The target was a DUF4376 domain-containing protein from Pseudomonas.

Target sequence: RGVDLMSVYVRIYADKVVEQIETNGDISTMYPPTLVWVCVDHLDPLPRQGWLAKEQGGEWLFSPELPITATPETQAVAIAAERFMHEAGGVIVDGLTIETTRDSQTLIAGMGLSAIVDPEYRCNFKSANGFVEIDAPRILAIAKAVRTHVQACFDRERELLLAIDSGNYRPEMLTEGWPDVPPVPEPGL

Starting nanobody, numbered sequentially along its chain: QVQLQESGGGLVQAGGSLRLSCTTSGFTSGPYIISWFRQAPGEEREFVGAIRWVLGLTDYADSVEGRFTISRDNAKNTFYLQMNSLKTEDTAVYYCARNRPGRVRIRYESSYDVWGQGTQVTVSS

This is the structural model for those sequences.
Amino acid sequence: RGVDLMSVYVRIYADKVVEQIETNGDISTMYPPTLVWVCVDHLDPLPRQGWLAKEQGGEWLFSPELPITATPETQAVAIAAERFMHEAGGVIVDGLTIETTRDSQTLIAGMGLSAIVDPEYRCNFKSANGFVEIDAPRILAIAKAVRTHVQACFDRERELLLAIDSGNYRPEMLTEGWPDVPPVPEPGL
Amino acid sequence: QVQLQESGGGLVQAGGSLRLSCTTSGFTSGPYIISWFRQAPGEEREFVGAIRWVLGLTDYADSVEGRFTISRDNAKNTFYLQMNSLKTEDTAVYYCARNRPGRVRIRYESSYDVWGQGTQVTVSS
């Protein structure tokens, strides 16, 4: 792997994360094979020391324990978790409900590049109600809206972290100030 | 595979108390919310309350605020719904549920992708 590529691993013991490291090395050569190390690059927030860990179906599943006492560290973890949920909460652009999951963000970025290099670019876009053909101007509008939404989520996270650092954080702030998400349809819609 | 199982339902007199349990297995990666919903015969499922996994922030429907409390056992994969001052209109099948990632509208059942089988609560007058 390239010199600048780092991966995050956690060590699991007795159903808990007991250690977290970041390395570009080969875990299998760095540690005895009796230790259980799991790559967690795909997760956000990253599993941290003290989290529960369980293997099911060949996958490792992680969850935090509820903290007894709020600390700046546990508050930051809660804020990152909330930002991640809102980041994936979706946006509406010209009547289309657009997913904003990390996978959708990646696909939309690719479509945006195609639309920039080819003003005649068109594609079939999967919406909540099926596929719709969209053209380059509409693709660019979607890409801009998605980027704006994601940035707003991270801007709010930063605001909350600053509130922690200044001693002005209140627990109710965790669910406030995030970008709006598409409404849930009424039953029967 | 994530599974949820409710227990603790039963018959209770109005004004009484009951505690439901939701045991979770197969934690998923990433953040989650555990919620309770209820469904009376012939009605749609109704939001009761929710708890976030970090710091335990809770949210409740107006109809149960002040009477119901959601908590988590720090040593177990179990969430509780403590129901106090029960009324006959609280009679329903109670379900626990876990949200789908990215679904932040916690009061809507469509935000939840894993459901338990339900437990019956009957409040007699």

All structures and changes in binding were predicted by computation, and none was checked by measurement.

## Mutant 1: R52Y

The starting nanobody served as the first reference, meaning the best design so far. Its Arg52, in CDR2, formed a salt bridge with target Glu82 and lay against target Thr175. Under R52Y, predicted binding was worse. The mutant could not be placed confidently on the target, probably because neutral tyrosine could not replace the charge pair.

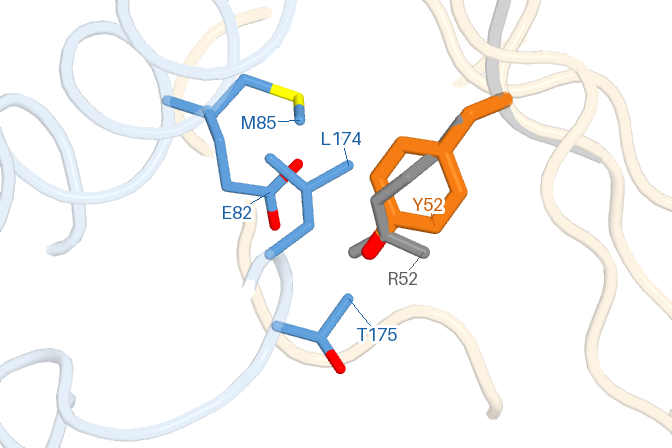
R52Y overlaid on the reference pose, with the old side chain gray, the new one orange, and target Glu82, Met85, Leu174 and Thr175 blue. In every panel, a dashed line is a polar contact in that particular model; the text follows the consensus of the predictions, so the two can differ.

## Mutant 2: G102L

Gly102, in CDR3, grazed target Met85, Ala88 and Gly89. When G102L was evaluated, the computed verdict was detrimental. No reliable pose emerged, which suggested that leucine lacked room or that the loop needed glycine's flexible backbone.

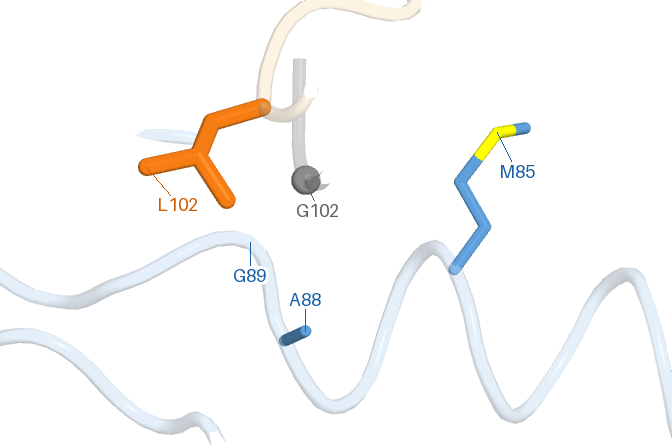
G102L beside target Met85, Ala88 and Gly89.

## Mutant 3: L55E and N99Y

Leu55, in CDR2, rested on target Ala70, Gln75 and Ala78, while Asn99, in CDR3, brushed target Met85. Together, L55E and N99Y were predicted to leave the nanobody binding less tightly. The pose was uncertain. Either a charge against a largely nonpolar patch or the added aromatic bulk could have been responsible.

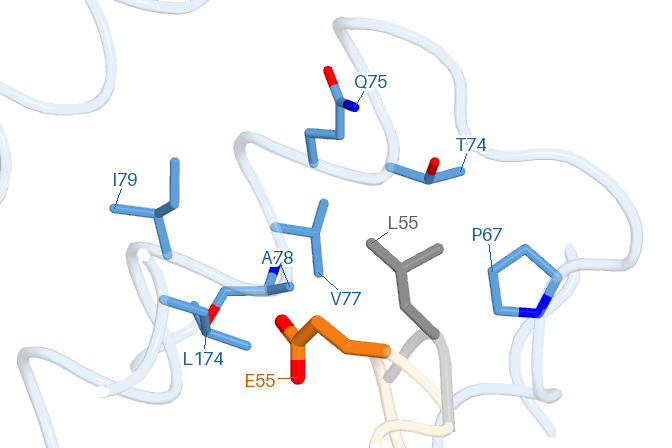
L55E overlaid on the reference pose, near target Thr74, Gln75 and Ala78.

## Mutant 4: S110H

Ser110, in CDR3, only just reached target Val184. Against the reference, the predicted outcome for S110H was a wash, and it was not retained. Histidine met target Pro187, and binder Arg100 and Tyr108 gained polar contacts with target Glu99 and Glu186, respectively. However, binder Val104 and Arg105 no longer packed against target Val181, so gains and losses may have cancelled.

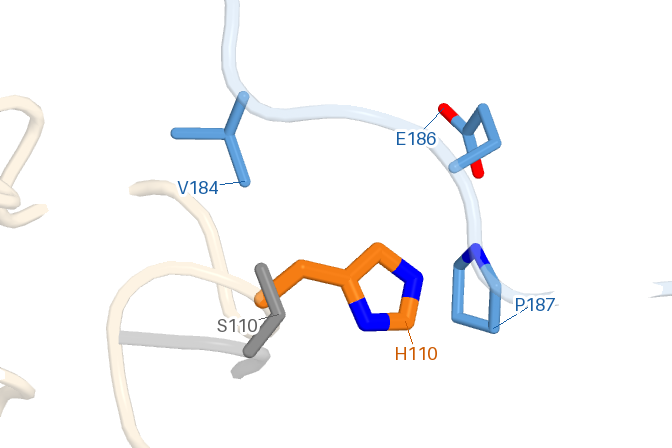
S110H with target Val184, Glu186 and Pro187.

## Mutant 5: V104F

Val104, in CDR3, nestled among target Met85, His86 and Val181. With V104F, modelled binding was worse. No dependable pose was found; the site, between a helix and a loop, was probably too small for an aromatic ring.

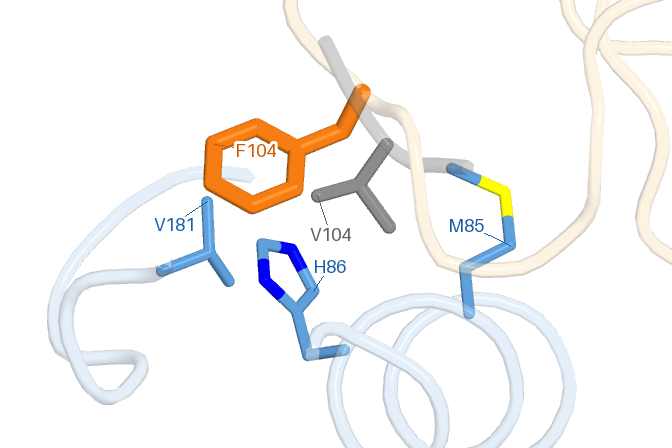
V104F among target Met85, His86 and Val181.

## Mutant 6: R105L and Y108F

In CDR3, Arg105 hydrogen-bonded to the backbone of target Val181 and Pro182, and Tyr108 leaned on target Val184. The computed verdict on R105L with Y108F was unfavorable. The mutant had no well-defined position. Leucine's side chain cannot donate hydrogen bonds, which offered one explanation, but the lost tyrosine hydroxyl could also have mattered.

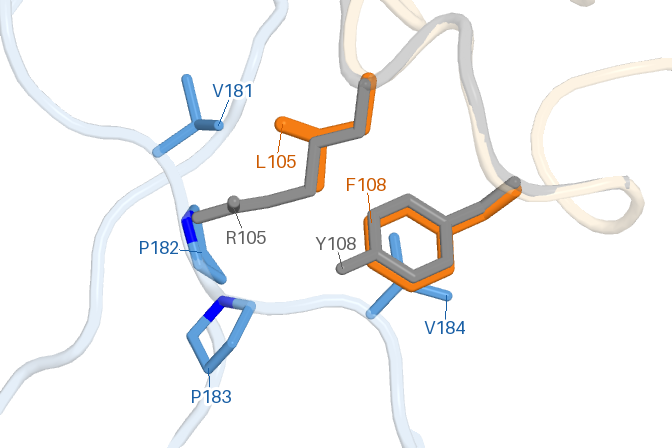
R105L and Y108F overlaid on the reference pose, along target Val181 to Val184.

## Mutant 7: R52K and L57N

In CDR2, Arg52 paired with target Glu82, and Leu57 touched target Leu174. R52K with L57N was expected to loosen binding. The new contacts could not be assigned with confidence. Lysine kept the charge but not arginine's geometry, and asparagine made a hydrophobic position polar; either might have caused the loss.

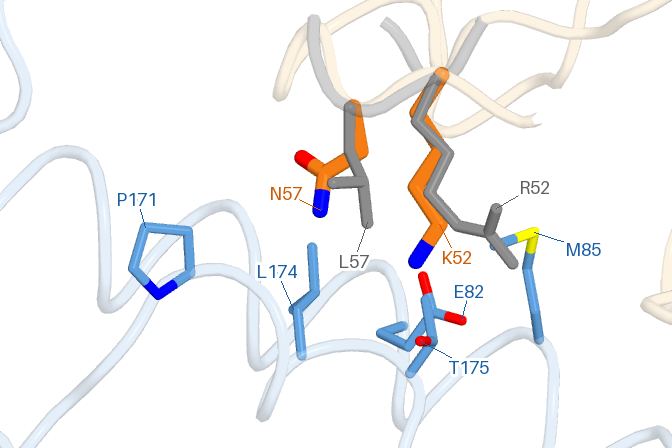
R52K and L57N overlaid on the reference pose, near target Glu82, Leu174 and Thr175.

## Mutant 8: L55G

L55G removed the CDR2 side chain that rested on target Ala70, Gln75 and Ala78. Relative to the reference, the predicted outcome was a large gain, and this mutant became the new reference. Gly55 merely skimmed target Ala78, but the pose shifted and binder Val54 gained contact with target Ala81. Less bulk or more backbone freedom probably let CDR2 settle better against the helix.

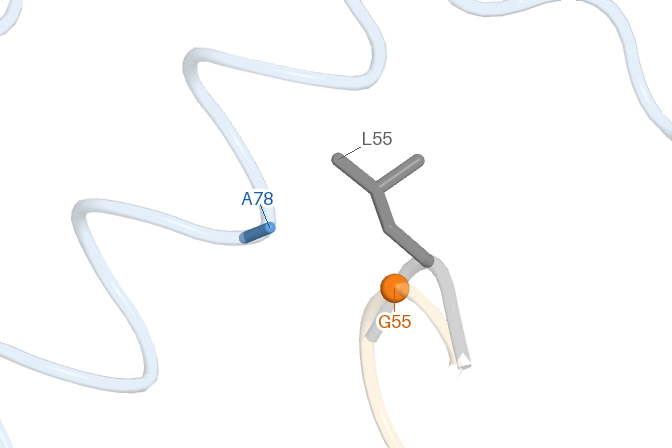
L55G near target Ala78, with the previous binder overlaid on the new pose.

## Mutant 9: G102T

Binder Gly102 still lay lightly against target Met85, Ala88 and Gly89. Under G102T, predicted binding was far worse. As with leucine, no trustworthy pose resulted. That a smaller, polar residue also failed suggested that this CDR3 position had little tolerance for a side chain.

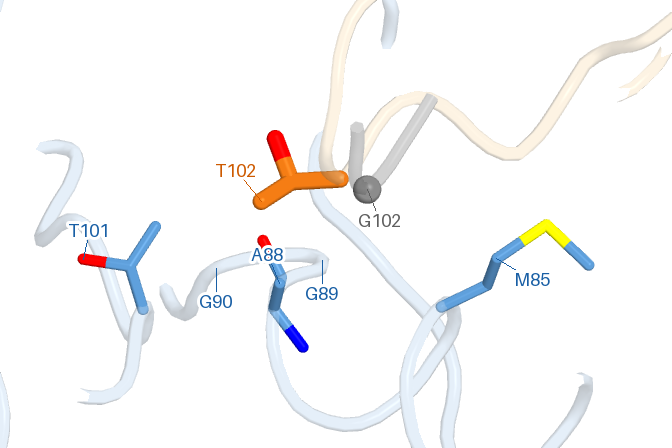
G102T overlaid on the reference pose, near target Met85, Ala88 and Gly89.

## Mutant 10: G30E

Gly30, in CDR1, had no persistent contact with the target. The computed verdict on G30E was beneficial, and it joined L55G in the reference. Glu30 lay against target Phe84, while binder Pro31 and Arg52 gained packing against target Met85 and Glu82, respectively. Glu30 formed no salt bridge, so the benefit may have come from its methylene groups covering the aromatic ring.

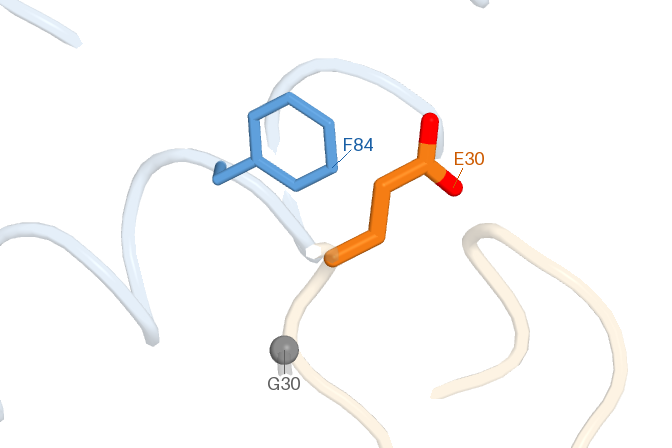
G30E beside target Phe84, with the previous binder overlaid on the new pose.

## Mutant 11: G55M

Binder Gly55 made only glancing contact with target Ala78. G55M was predicted to leave the nanobody less tightly bound. Methionine reached target Ile68, Thr74 and Ala78, and CDR3 gained some contacts, but binder Arg52, Leu57 and Arg105 lost packing against target Glu82, Leu174 and Val184, respectively. The added bulk apparently came at the expense of more useful interactions.

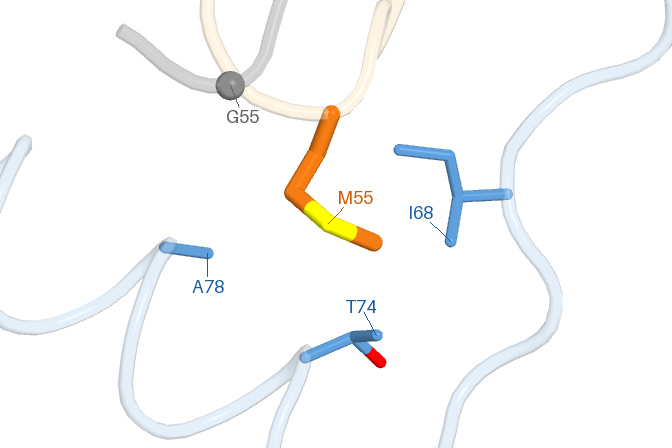
G55M with target Ile68, Thr74 and Ala78.

## Mutant 12: R105F

In the reference, binder Arg105 hydrogen-bonded to the backbone of target Val181 and touched target Val184. The modelled binding outcome for R105F was a loss. In a shifted pose, phenylalanine met target Asp180 and Pro183, and binder Tyr108 moved from target Val184 to Pro183. Aromatic packing seemed a poor substitute for the hydrogen bond.

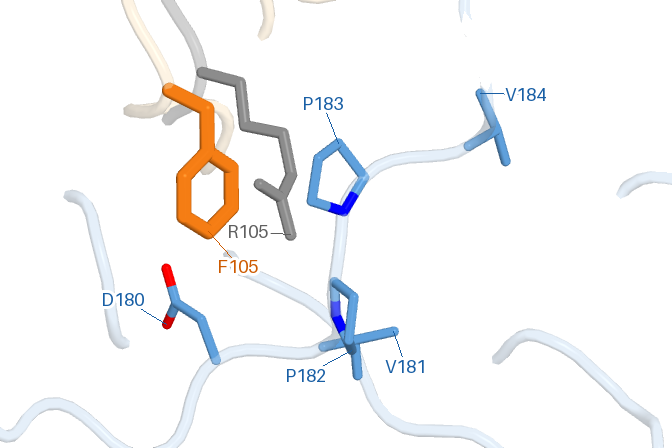
R105F along target Asp180 to Val184.

## Mutant 13: G55V and R100Y

Binder Gly55 grazed target Ala78, and Arg100, in CDR3, had no consistent partner. Under G55V with R100Y, computed binding was far worse. Valine contacted target Ile68, Ala78 and Leu174, and tyrosine hydrogen-bonded to target Glu99. The pose moved, however: binder Leu57 lost target Leu174, and binder Arg105 and Tyr108 lost target Val184. The resemblance to G55M implicated bulk at position 55, although R100Y was not tested alone.

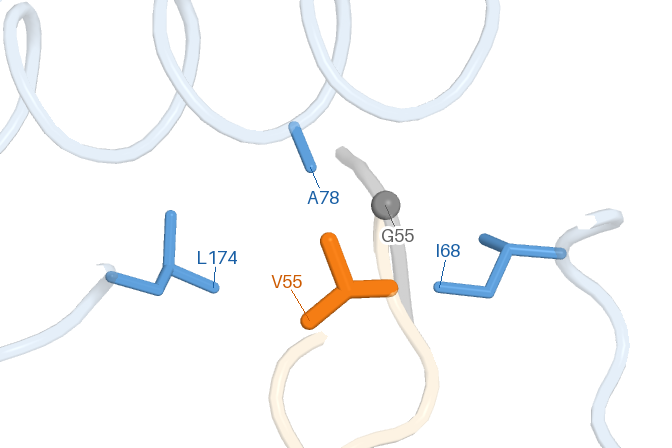
G55V with target Ile68, Ala78 and Leu174.

## Mutant 14: V104I and R105K

Binder Val104 sat among target Met85, His86 and Val181, while binder Arg105 held target Val181 and Val184. The pair V104I and R105K was computed to be inconsequential, and the reference stood. Despite a shift in pose, isoleucine kept valine's partners, and lysine still touched target Val184 but lacked the backbone hydrogen bond. That bond thus appeared dispensable in this pairing, perhaps because a long, positive side chain remained.

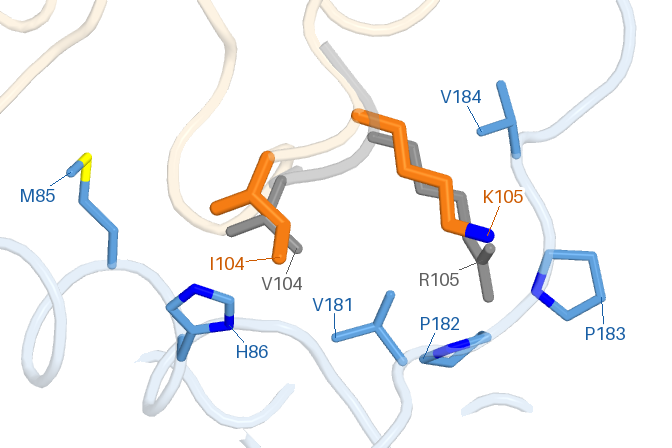
V104I and R105K with target Met85, His86 and Val181 to Val184.

## Mutant 15: S29D and R103G

Ser29, in CDR1, made no lasting target contact, and Arg103, in CDR3, brushed target Pro185. S29D with R103G was predicted to tighten binding, and both were carried forward. Neither new residue engaged the target steadily, but the pose shifted and binder Arg105 gained packing against target Val181. The effect was probably indirect, through loop shape or charge, and could not be assigned to either substitution.

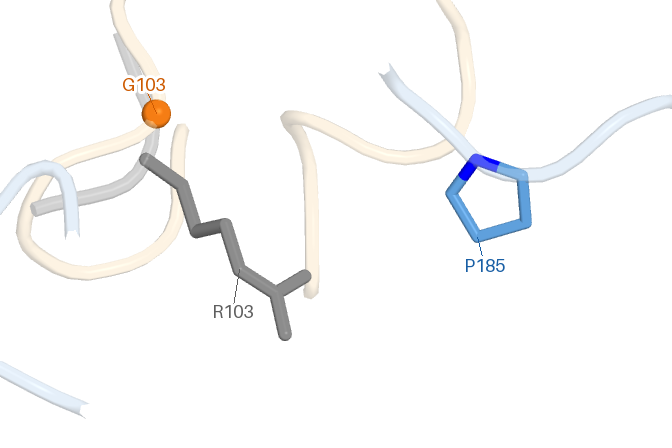
R103G near target Pro185.

## Mutant 16: V104F and R105K

Binder Val104 still met target Met85, His86 and Val181, and binder Arg105 hydrogen-bonded to the backbone of target Val181 and Pro182. Against the reference, the predicted outcome for V104F with R105K was a large loss. Phenylalanine lost target Met85, and lysine kept only target Val184. Binder Pro31 and Arg52 also lost packing against the helix. Since V104F had been harmful alone and R105K tolerated beside isoleucine, the ring was the likelier cause, though those comparisons used earlier references.

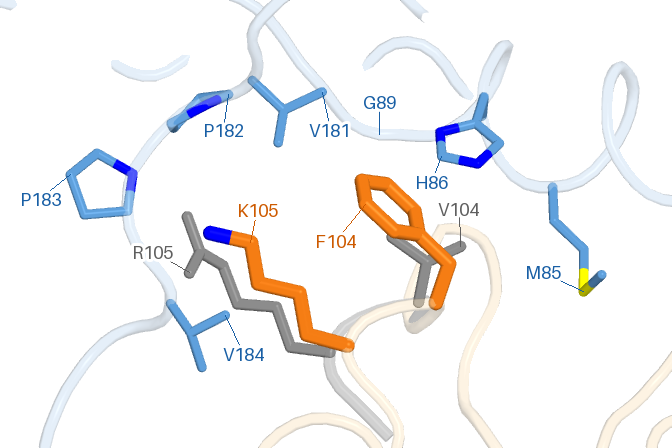
V104F and R105K near target Met85, His86 and Val181 to Val184, with the previous binder overlaid on the new pose.

## What the predictions favored

The best design was mutant 15, which carried S29D, G30E, L55G and R103G and was predicted to bind far better than the starting nanobody.

Final sequence: QVQLQESGGGLVQAGGSLRLSCTTSGFTDEPYIISWFRQAPGEEREFVGAIRWVGGLTDYADSVEGRFTISRDNAKNTFYLQMNSLKTEDTAVYYCARNRPGGVRIRYESSYDVWGQGTQVTVSS

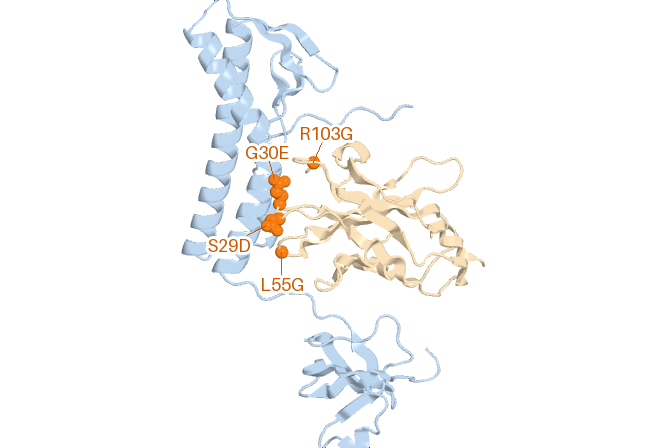
The final complex, with the target pale blue, the binder pale orange and the side chains that differ from the start as orange spheres.

Along the target helix from Val77 to His86, the predictions favored compact nonpolar side chains at binder positions 31, 33, 54 and 104. They also favored binder Arg52 paired with target Glu82, and binder Glu30 against target Phe84. Beyond that helix, binder Leu57 covered target Leu174, while binder Arg105 and Tyr108 held the target loop from Val181 to Val184, with a long, positive side chain preferred at 105.

Glycine was favored at binder positions 55 and 102, as was the combination of Asp29 and Gly103. The changes to avoid were added bulk at 55 or 102, an aromatic ring at 104, and hydrophobic or aromatic replacements for the arginines at 52 and 105.